# Mutating a minibinder against a DUF4136 domain-containing protein

The target was a DUF4136 domain-containing protein from Gammaproteobacteria, and the binder was a 63-residue minibinder. All structures and binding outcomes described here were computed, and none was measured.

Target sequence: MNRSLITSALAACLFALPALQQANAQLFPRGNGLALADVDRFDMYVQILDWVDIEQDETTFRLSTLKEFEEQLAEVGIRRQAASRDYLVCALQARQQDNEVTYSTSLEYWQLESTGPHRLIWQQSRLAGSTARRFDAERVAADCAGVLIAEWQRWNNT

Starting design: MSQLIADNMNDLFILTEQSDDADEAQDYLDSAVFLFEHAGGSDDEIAKKIKELEERVKKIANS

Folding the sequences together gives this model.
Amino acid sequence: MNRSLITSALAACLFALPALQQANAQLFPRGNGLALADVDRFDMYVQILDWVDIEQDETTFRLSTLKEFEEQLAEVGIRRQAASRDYLVCALQARQQDNEVTYSTSLEYWQLESTGPHRLIWQQSRLAGSTARRFDAERVAADCAGVLIAEWQRWNNT
Amino acid sequence: MSQLIADNMNDLFILTEQSDDADEAQDYLDSAVFLFEHAGGSDDEIAKKIKELEERVKKIANS
Repeated sequence: MNRSLITSALAACLFALPALQQANAQLFPRGNGLALADVDRFDMYVQILDWVDIEQDETTFRLSTLKEFEEQLAEVGIRRQAASRDYLVCALQARQQDNEVTYSTSLEYWQLESTGPHRLIWQQSRLAGSTARRFDAERVAADCAGVLIAEWQRWNNT
Repeated sequence: MSQLIADNMNDLFILTEQSDDADEAQDYLDSAVFLFEHAGGSDDEIAKKIKELEERVKKIANS
């Protein structure tokens, strides 16, 4: 918590543009989207890494985002598979100031070997903003799902 | 246990408890057990919670 005490709101704003550029730089080649070829079942999770001054309950938001994420992916044929070694994480950092929410999503594809560490296979991030009224689970889930769907369709000819 | 695993496991317990469909509840519980086992499977309170939820899902399946 101490590092976030160094004017977290100011630091978040100042890091938004570099974080977006670093997310794009890390996208090239934080893994290879080719690994998505012929895989259409994943377990799915949501992680909230930062929840600053957001006027919504964090746990309720996280659970709602997970349900939306599952539903939106199912619409294009990407299904949840319980206890899968292939899994997706929709990771969220969000900060509200007045009526504005600035947030980032990172869609992560992980693979777990039976005895090994979790392996990050592929990752892609976005930076976004909305009014506090429009900041909801459906929008966050769409930001994560949209990133995955775009890359998944590229490698699965859909 | 890492924060990611702990948060996700608690969410899966909540989703298991909220489900009225035995297959859906079992799927969430299966994911929680999977995470628990890969974290080492040594926390007695979590093992006890999993056992309680397994019995709940069984009752739903038999109703």

The starting design lay against the target with two helices. From helix 1, L4 and N8 rested on target strand residues Q47 and Y45, respectively. D11 formed a salt bridge with target R62 and joined I14 and L15 around L63 on a target helix.

From helix 2, E24 paired with target K67, and Y28 hydrogen-bonded to target K67 and E70. D27, Y28 and S31 met the target loop carrying R80, A82 and A83, with S31 also bonding to target D43. Farther along, F34 and H38 touched target L112, and L35 touched target Y45.

Each design was compared with its parent, the best design up to that point. Residues belong to the binder unless marked as the target's.

1. L4F with L12N was evaluated for its effect on binding, and the predicted call was favorable. Leucine 4 had touched only target Q47, whereas phenylalanine also reached target Y45 and V89, plausibly covering more of the strand surface. Position 12 stayed marginal. D7 gained a salt bridge to target R62, while D11 stopped packing against that arginine. Neither mutation was tested alone, and both were carried forward in the new parent.

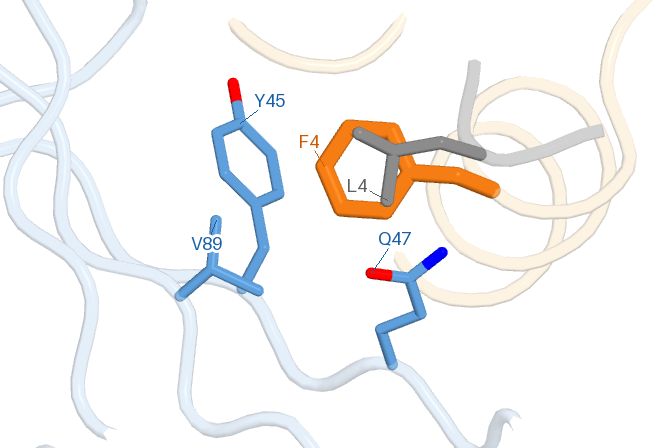
L4F beside target Y45, Q47 and V89, with the old side chain gray, the new one orange and target residues blue. Throughout, dashed lines are the polar contacts of just the one model drawn; the text counts only contacts that most of the models share.

2. The F34L change seemed to do little to predicted binding. Leucine kept the contact with target A83 but lost the one with target L112, suggesting that the ring's extra reach was dispensable. The parent was kept.

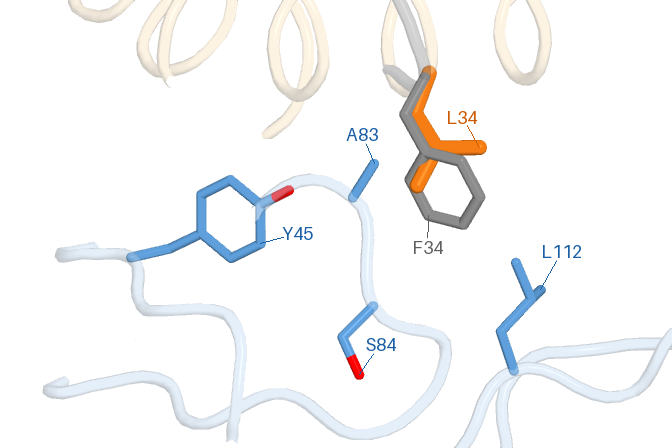
F34L with target Y45, A83, S84 and L112.

3. In the F4L, N8M and D30S variant, predicted recognition of the target was far poorer. In the parent, F4 covered the target strands, N8 hydrogen-bonded to the backbone of target V46, and D30 grazed the target loop. Methionine cannot replace an amide's hydrogen bonding, but the variant could not be placed reliably, so the cause remained open. It was discarded.

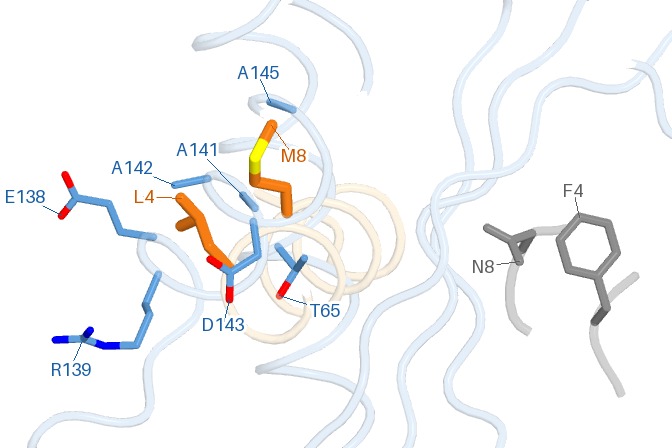
F4L and N8M laid onto the parent's pose, with target residues including T65, E138, R139 and D143.

4. For I14W with L15I, the computed call was that binding stayed about flat. Both new side chains still lay on target L63, although position 15 lost its contact with target K67 and Y28 lost its hydrogen bond to that lysine. This patch apparently accepted other hydrophobic shapes without rewarding them, and the parent stood.

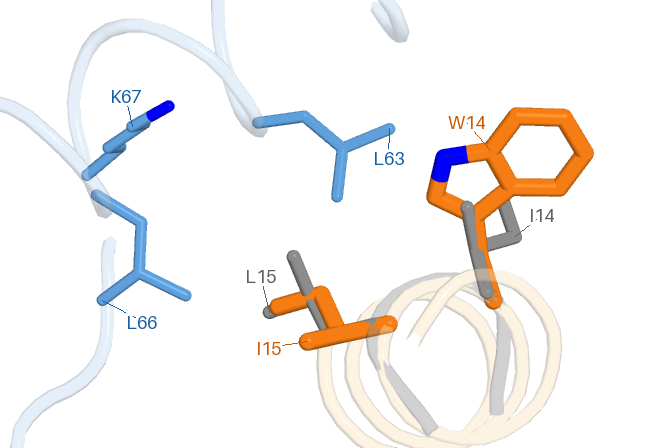
L15I and I14W with target L63, L66 and K67.

5. The predicted outcome of D7G, F34V and L35F was a large loss of binding. Glycine gave up the salt bridge to target R62, and valine fell short of target L112. F35 added target H118 to its contact with target Y45, but F4 left that tyrosine and N8 lost its bond to target V46. The missing charge, glycine's poor helix propensity or crowding by F35 could each have contributed. None of the mutations was kept.

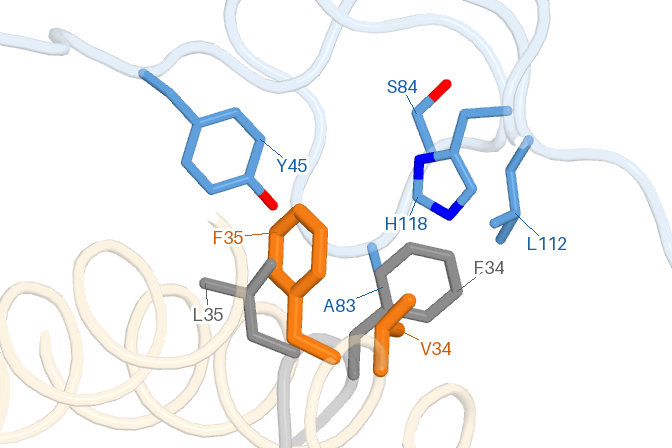
F34V and L35F with target Y45, A83, S84, L112 and H118.

6. According to the structural model, D27L decreased binding. Aspartate had rested on target A82 and bonded through its own backbone to target R80, whereas leucine simply leaned on the arginine. N12 gained a hydrogen bond to target R80, but S31 lost its bond to the backbone of target A83. The greasy side chain may have disturbed the fit against this loop, and it was dropped.

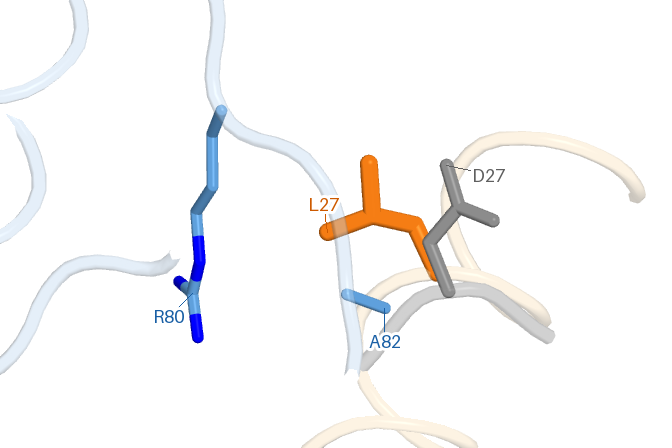
D27L with target R80 and A82.

7. I5A was evaluated next, and the predicted call on binding was favorable. Neither residue made a lasting contact with the target, so direct contacts did not explain the gain. D11 did recover its packing on target R62, and alanine, a good helix former, may have helped helix 1 settle. This design became the parent.

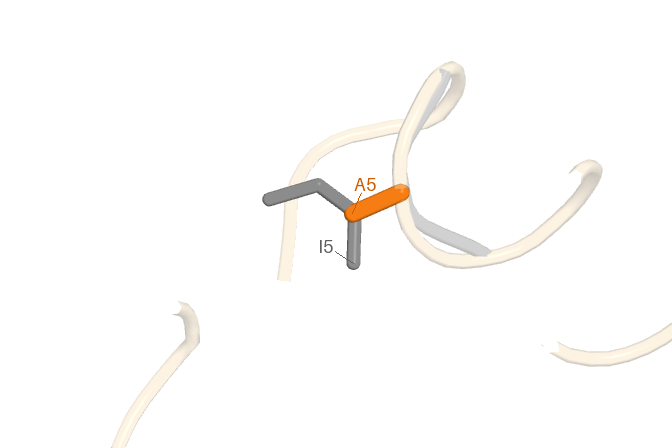
I5A, with no target residue near enough to be drawn.

8. The Q3K, F4L and H38Q changes together seemed to help predicted binding. Q3 had no steady partner, but lysine formed a salt bridge with target E58. L4 kept target Q47 and exchanged target Y45 and V89 for target L49, while N8 gained a hydrogen bond to target Q47. Q38 touched target L112, as histidine had. The new charge pair was a plausible contributor, though it was never isolated. All three mutations passed into the new parent.

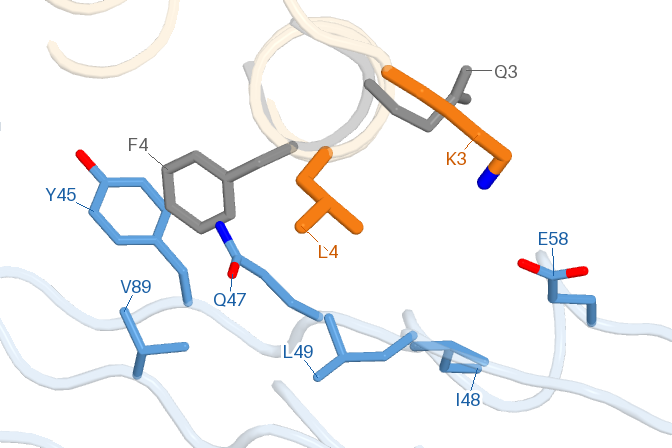
F4L and Q3K with target Y45, Q47, L49, E58 and V89.

9. In the D7S, L15I and L35F variant, modelled recognition was much poorer. Serine lost the salt bridge to target R62, I15 stayed on target L63, and F35 spread from target Y45 onto target Y87 and H118. Meanwhile K3, L4 and N8 lost their links to target E58, L49 and V46, respectively. As in design 5, removing D7 while enlarging L35 appeared to unseat helix 1, though the two effects could not be separated. The parent was retained.

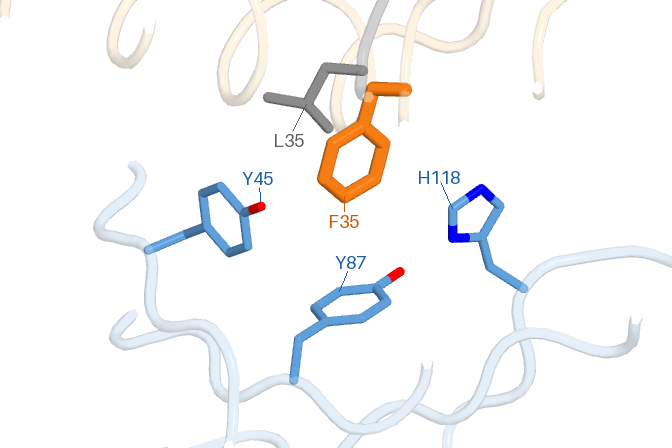
L35F with target Y45, Y87 and H118.

10. The call for F34L on the current parent was that predicted binding remained roughly flat. This time leucine touched both target A83 and L112, as phenylalanine had, again suggesting that an aliphatic side chain sufficed. The mutation was not adopted.

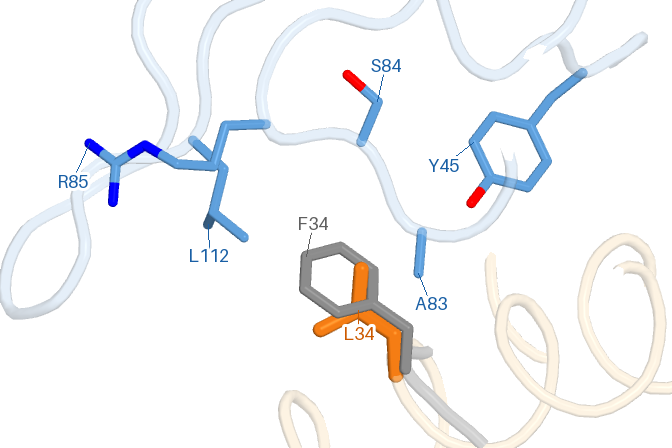
F34L with target Y45, A83, S84, R85 and L112.

11. The computed outcome of D30Q was a large loss of binding. D30 had only brushed target A82 and A83, and the variant had no dependable placement, so the contacts offered no explanation. Aspartate's charge or short length may have mattered indirectly, and it stayed. The result also made D30S a suspect in design 3.

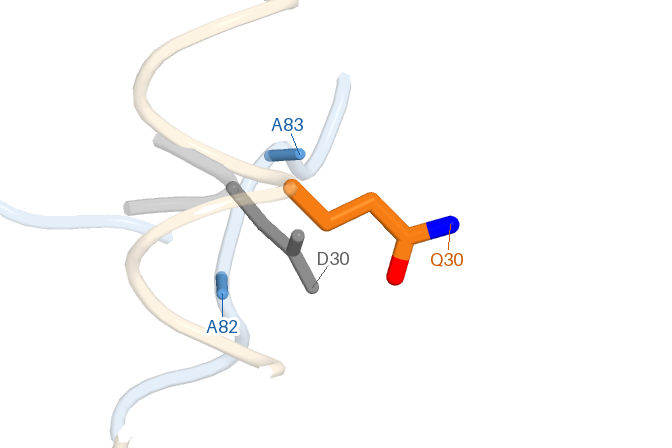
D30Q laid onto the parent's pose, with target A82 and A83.

12. According to the structural model, I14M with E24N sharply decreased binding. In the parent, I14 lay on target L63 and E24 paired with target K67, but the variant's position was uncertain. Since position 14 had accepted tryptophan in design 4, the lost charge was the likelier cause, though this was not tested separately. Both mutations were rejected.

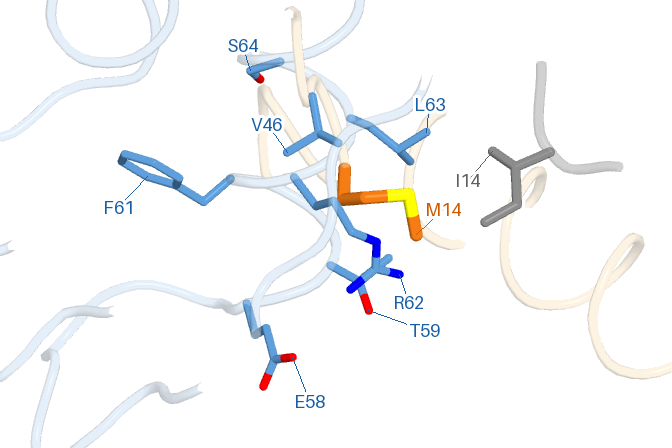
I14M laid onto the parent's pose, with target residues including T59, R62 and L63.

13. L15V with D27N was assessed, and the predicted call on binding was strongly unfavorable. The shorter valine hardly reached target L63. N27 hydrogen-bonded to target R80 but no longer rested on target A82. Elsewhere, L4 left target L49 and N8 lost its bond to target Q47. Position 15 may have needed the bulk of leucine or isoleucine, but D27N could have shared the blame. The parent stood.

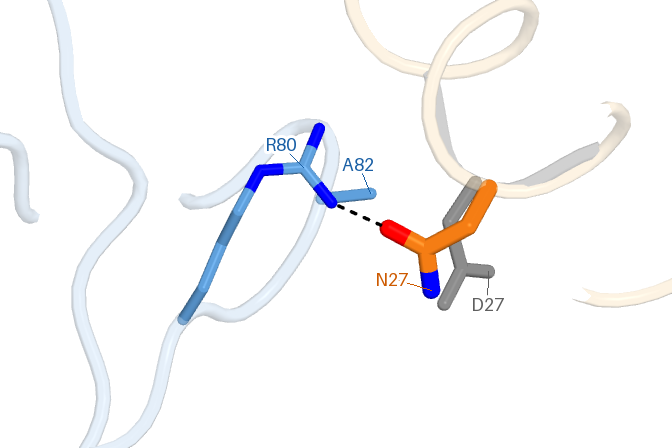
D27N with target R80 and A82.

14. The Y28H and S31K changes seemed to hurt predicted binding badly. No trustworthy arrangement emerged for the variant. In the parent, Y28 reached target K67 and E70, while S31 bonded to target D43, R80 and A83. Histidine was perhaps too short to do tyrosine's job, and lysine would have put bulk and positive charge beside target R80. Neither was kept.

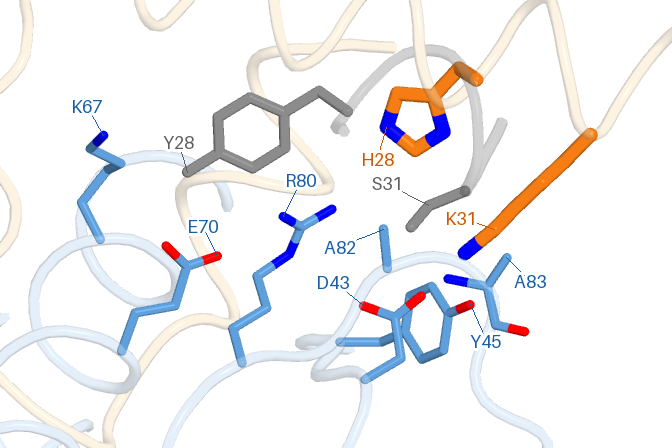
S31K and Y28H laid onto the parent's pose, with target D43, K67, E70, R80 and A83.

15. In the D11S, Y28W and S31L variant, computed recognition was far poorer. The mutations removed the charge that paired with target R62 and the hydroxyls that served the polar network around target E70 and R80. Any of these losses could have mattered, and the variant's own contacts could not be established. It was set aside.

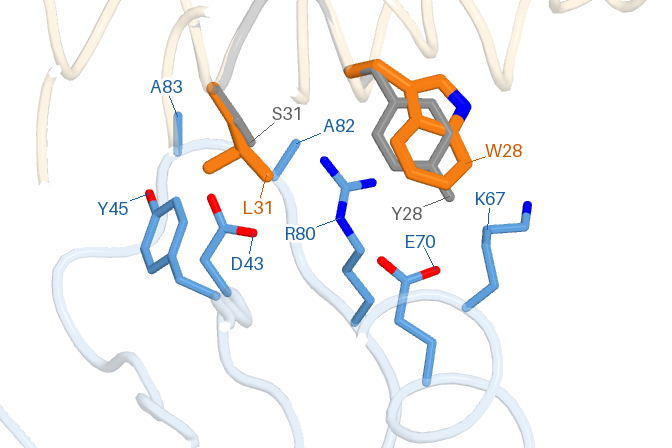
S31L and Y28W laid onto the parent's pose, with target D43, K67, E70, R80 and A83.

16. For N8Y, Y28Q and S31Q, the call was that predicted binding fell steeply. Again the model found no convincing placement. Tyrosine replaced the compact amide that had bonded to target V46 and Q47. The glutamines were polar, but may have lacked the shapes needed around target R80. The parent was unchanged.

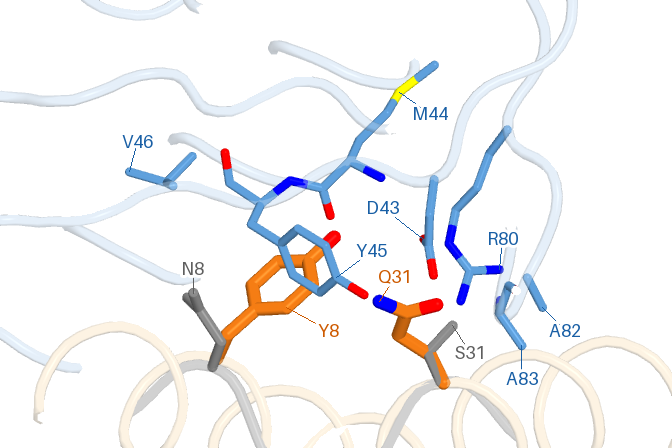
N8Y and S31Q laid onto the parent's pose, with target D43, Y45, V46, R80 and A83.

17. The predicted outcome of D27G with F34L was no real change in binding. Glycine only skimmed target R80 and A82, while L34 held target A83 and L112. D27's contacts therefore looked dispensable, suggesting that the loss in design 6 came more from adding leucine than from removing aspartate. Neither mutation was carried forward.

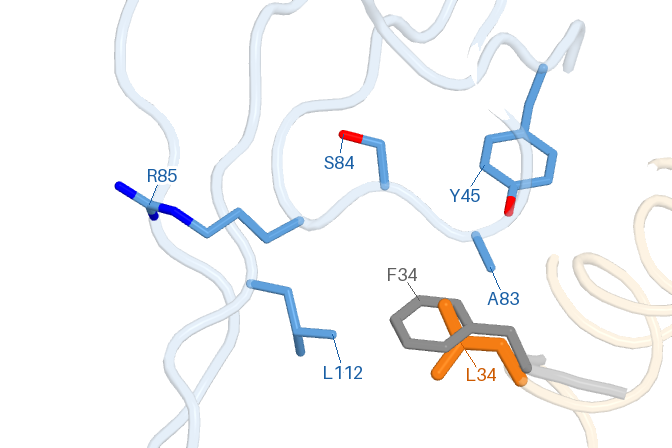
F34L with target Y45, A83, S84, R85 and L112.

18. According to the structural model, L4F, F34L and Q38A greatly decreased binding. F4 traded target L49 for target Y45 and V89, and neither L34 nor A38 reached target L112. K3 gained a bond to the backbone of target I48 but approached the like charge of target R62. N8, E24 and D27 lost their bonds to target Q47, K67 and R80, respectively. F4 and L34 had each been tolerated before, so uncovering target L112, or a poor fit of F4 beside K3, may have been responsible. The design was dropped.

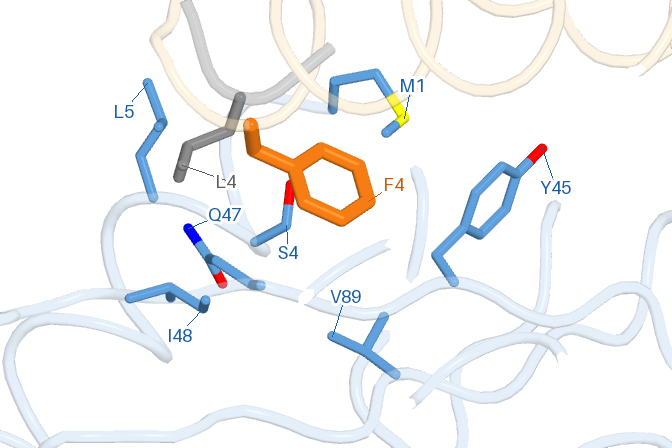
L4F with target residues including Y45, Q47, I48 and V89.

19. N8R, D30N and F34Y were evaluated together, and the predicted call on binding was strongly unfavorable. R8 kept target Y45 and Q47 but lost the bond to the backbone of target V46. N30 remained peripheral, and Y34 kept phenylalanine's partners. D27 exchanged its backbone bond to target R80 for a salt bridge, N12 bonded to the same arginine, and L15 reached target K67, but S31 lost target A83. The lost backbone bonds or the replacement of D30 may have outweighed the new contacts. The parent was kept.

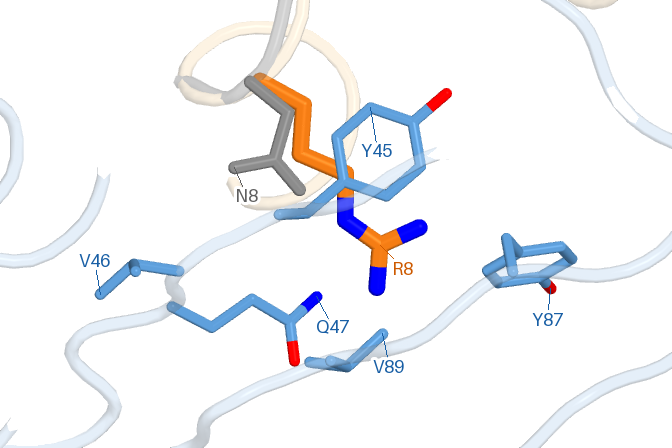
N8R with target Y45, V46, Q47, Y87 and V89.

Design 8 was the best overall. It differed from the start by Q3K, I5A, L12N and H38Q, with position 4 back at leucine. It was predicted to bind far better than the starting design, through a confidently modelled interface.

Final design: MSKLAADNMNDNFILTEQSDDADEAQDYLDSAVFLFEQAGGSDDEIAKKIKELEERVKKIANS

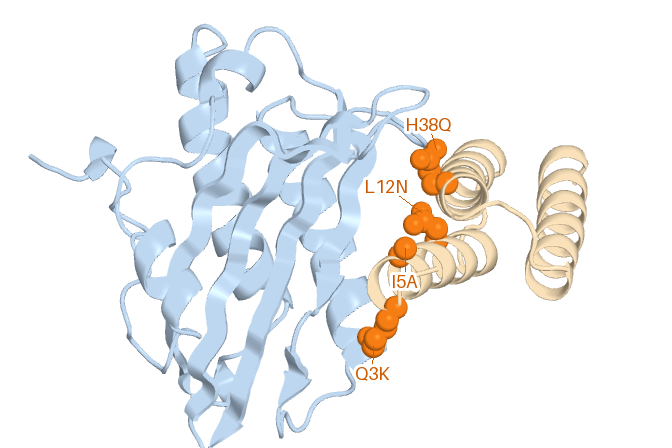
The whole final complex, with the target pale blue, the binder pale orange and side chains that differ from the start as orange spheres.

On helix 1, the predictions favored complementary charges, with K3 facing target E58 and D7 and D11 facing target R62. They also favored a hydrophobic residue at 4, alanine at 5, a compact asparagine at 8 bonding to the target strand, and hydrophobic residues larger than valine at 14 and 15 over target L63.

On helix 2, they favored E24 opposite target K67, tyrosine at 28 and a small serine at 31 in the network around target R80, aspartate at 30, leucine at 35, and enough side chain at 34 or 38 to cover target L112.

The clearest mutations to avoid were D30Q and D27L, each tested alone. The predictions also disfavored replacing N8 or E24, changing Y28 while enlarging S31, and removing D7 while enlarging L35, though those warnings came only from combined mutations.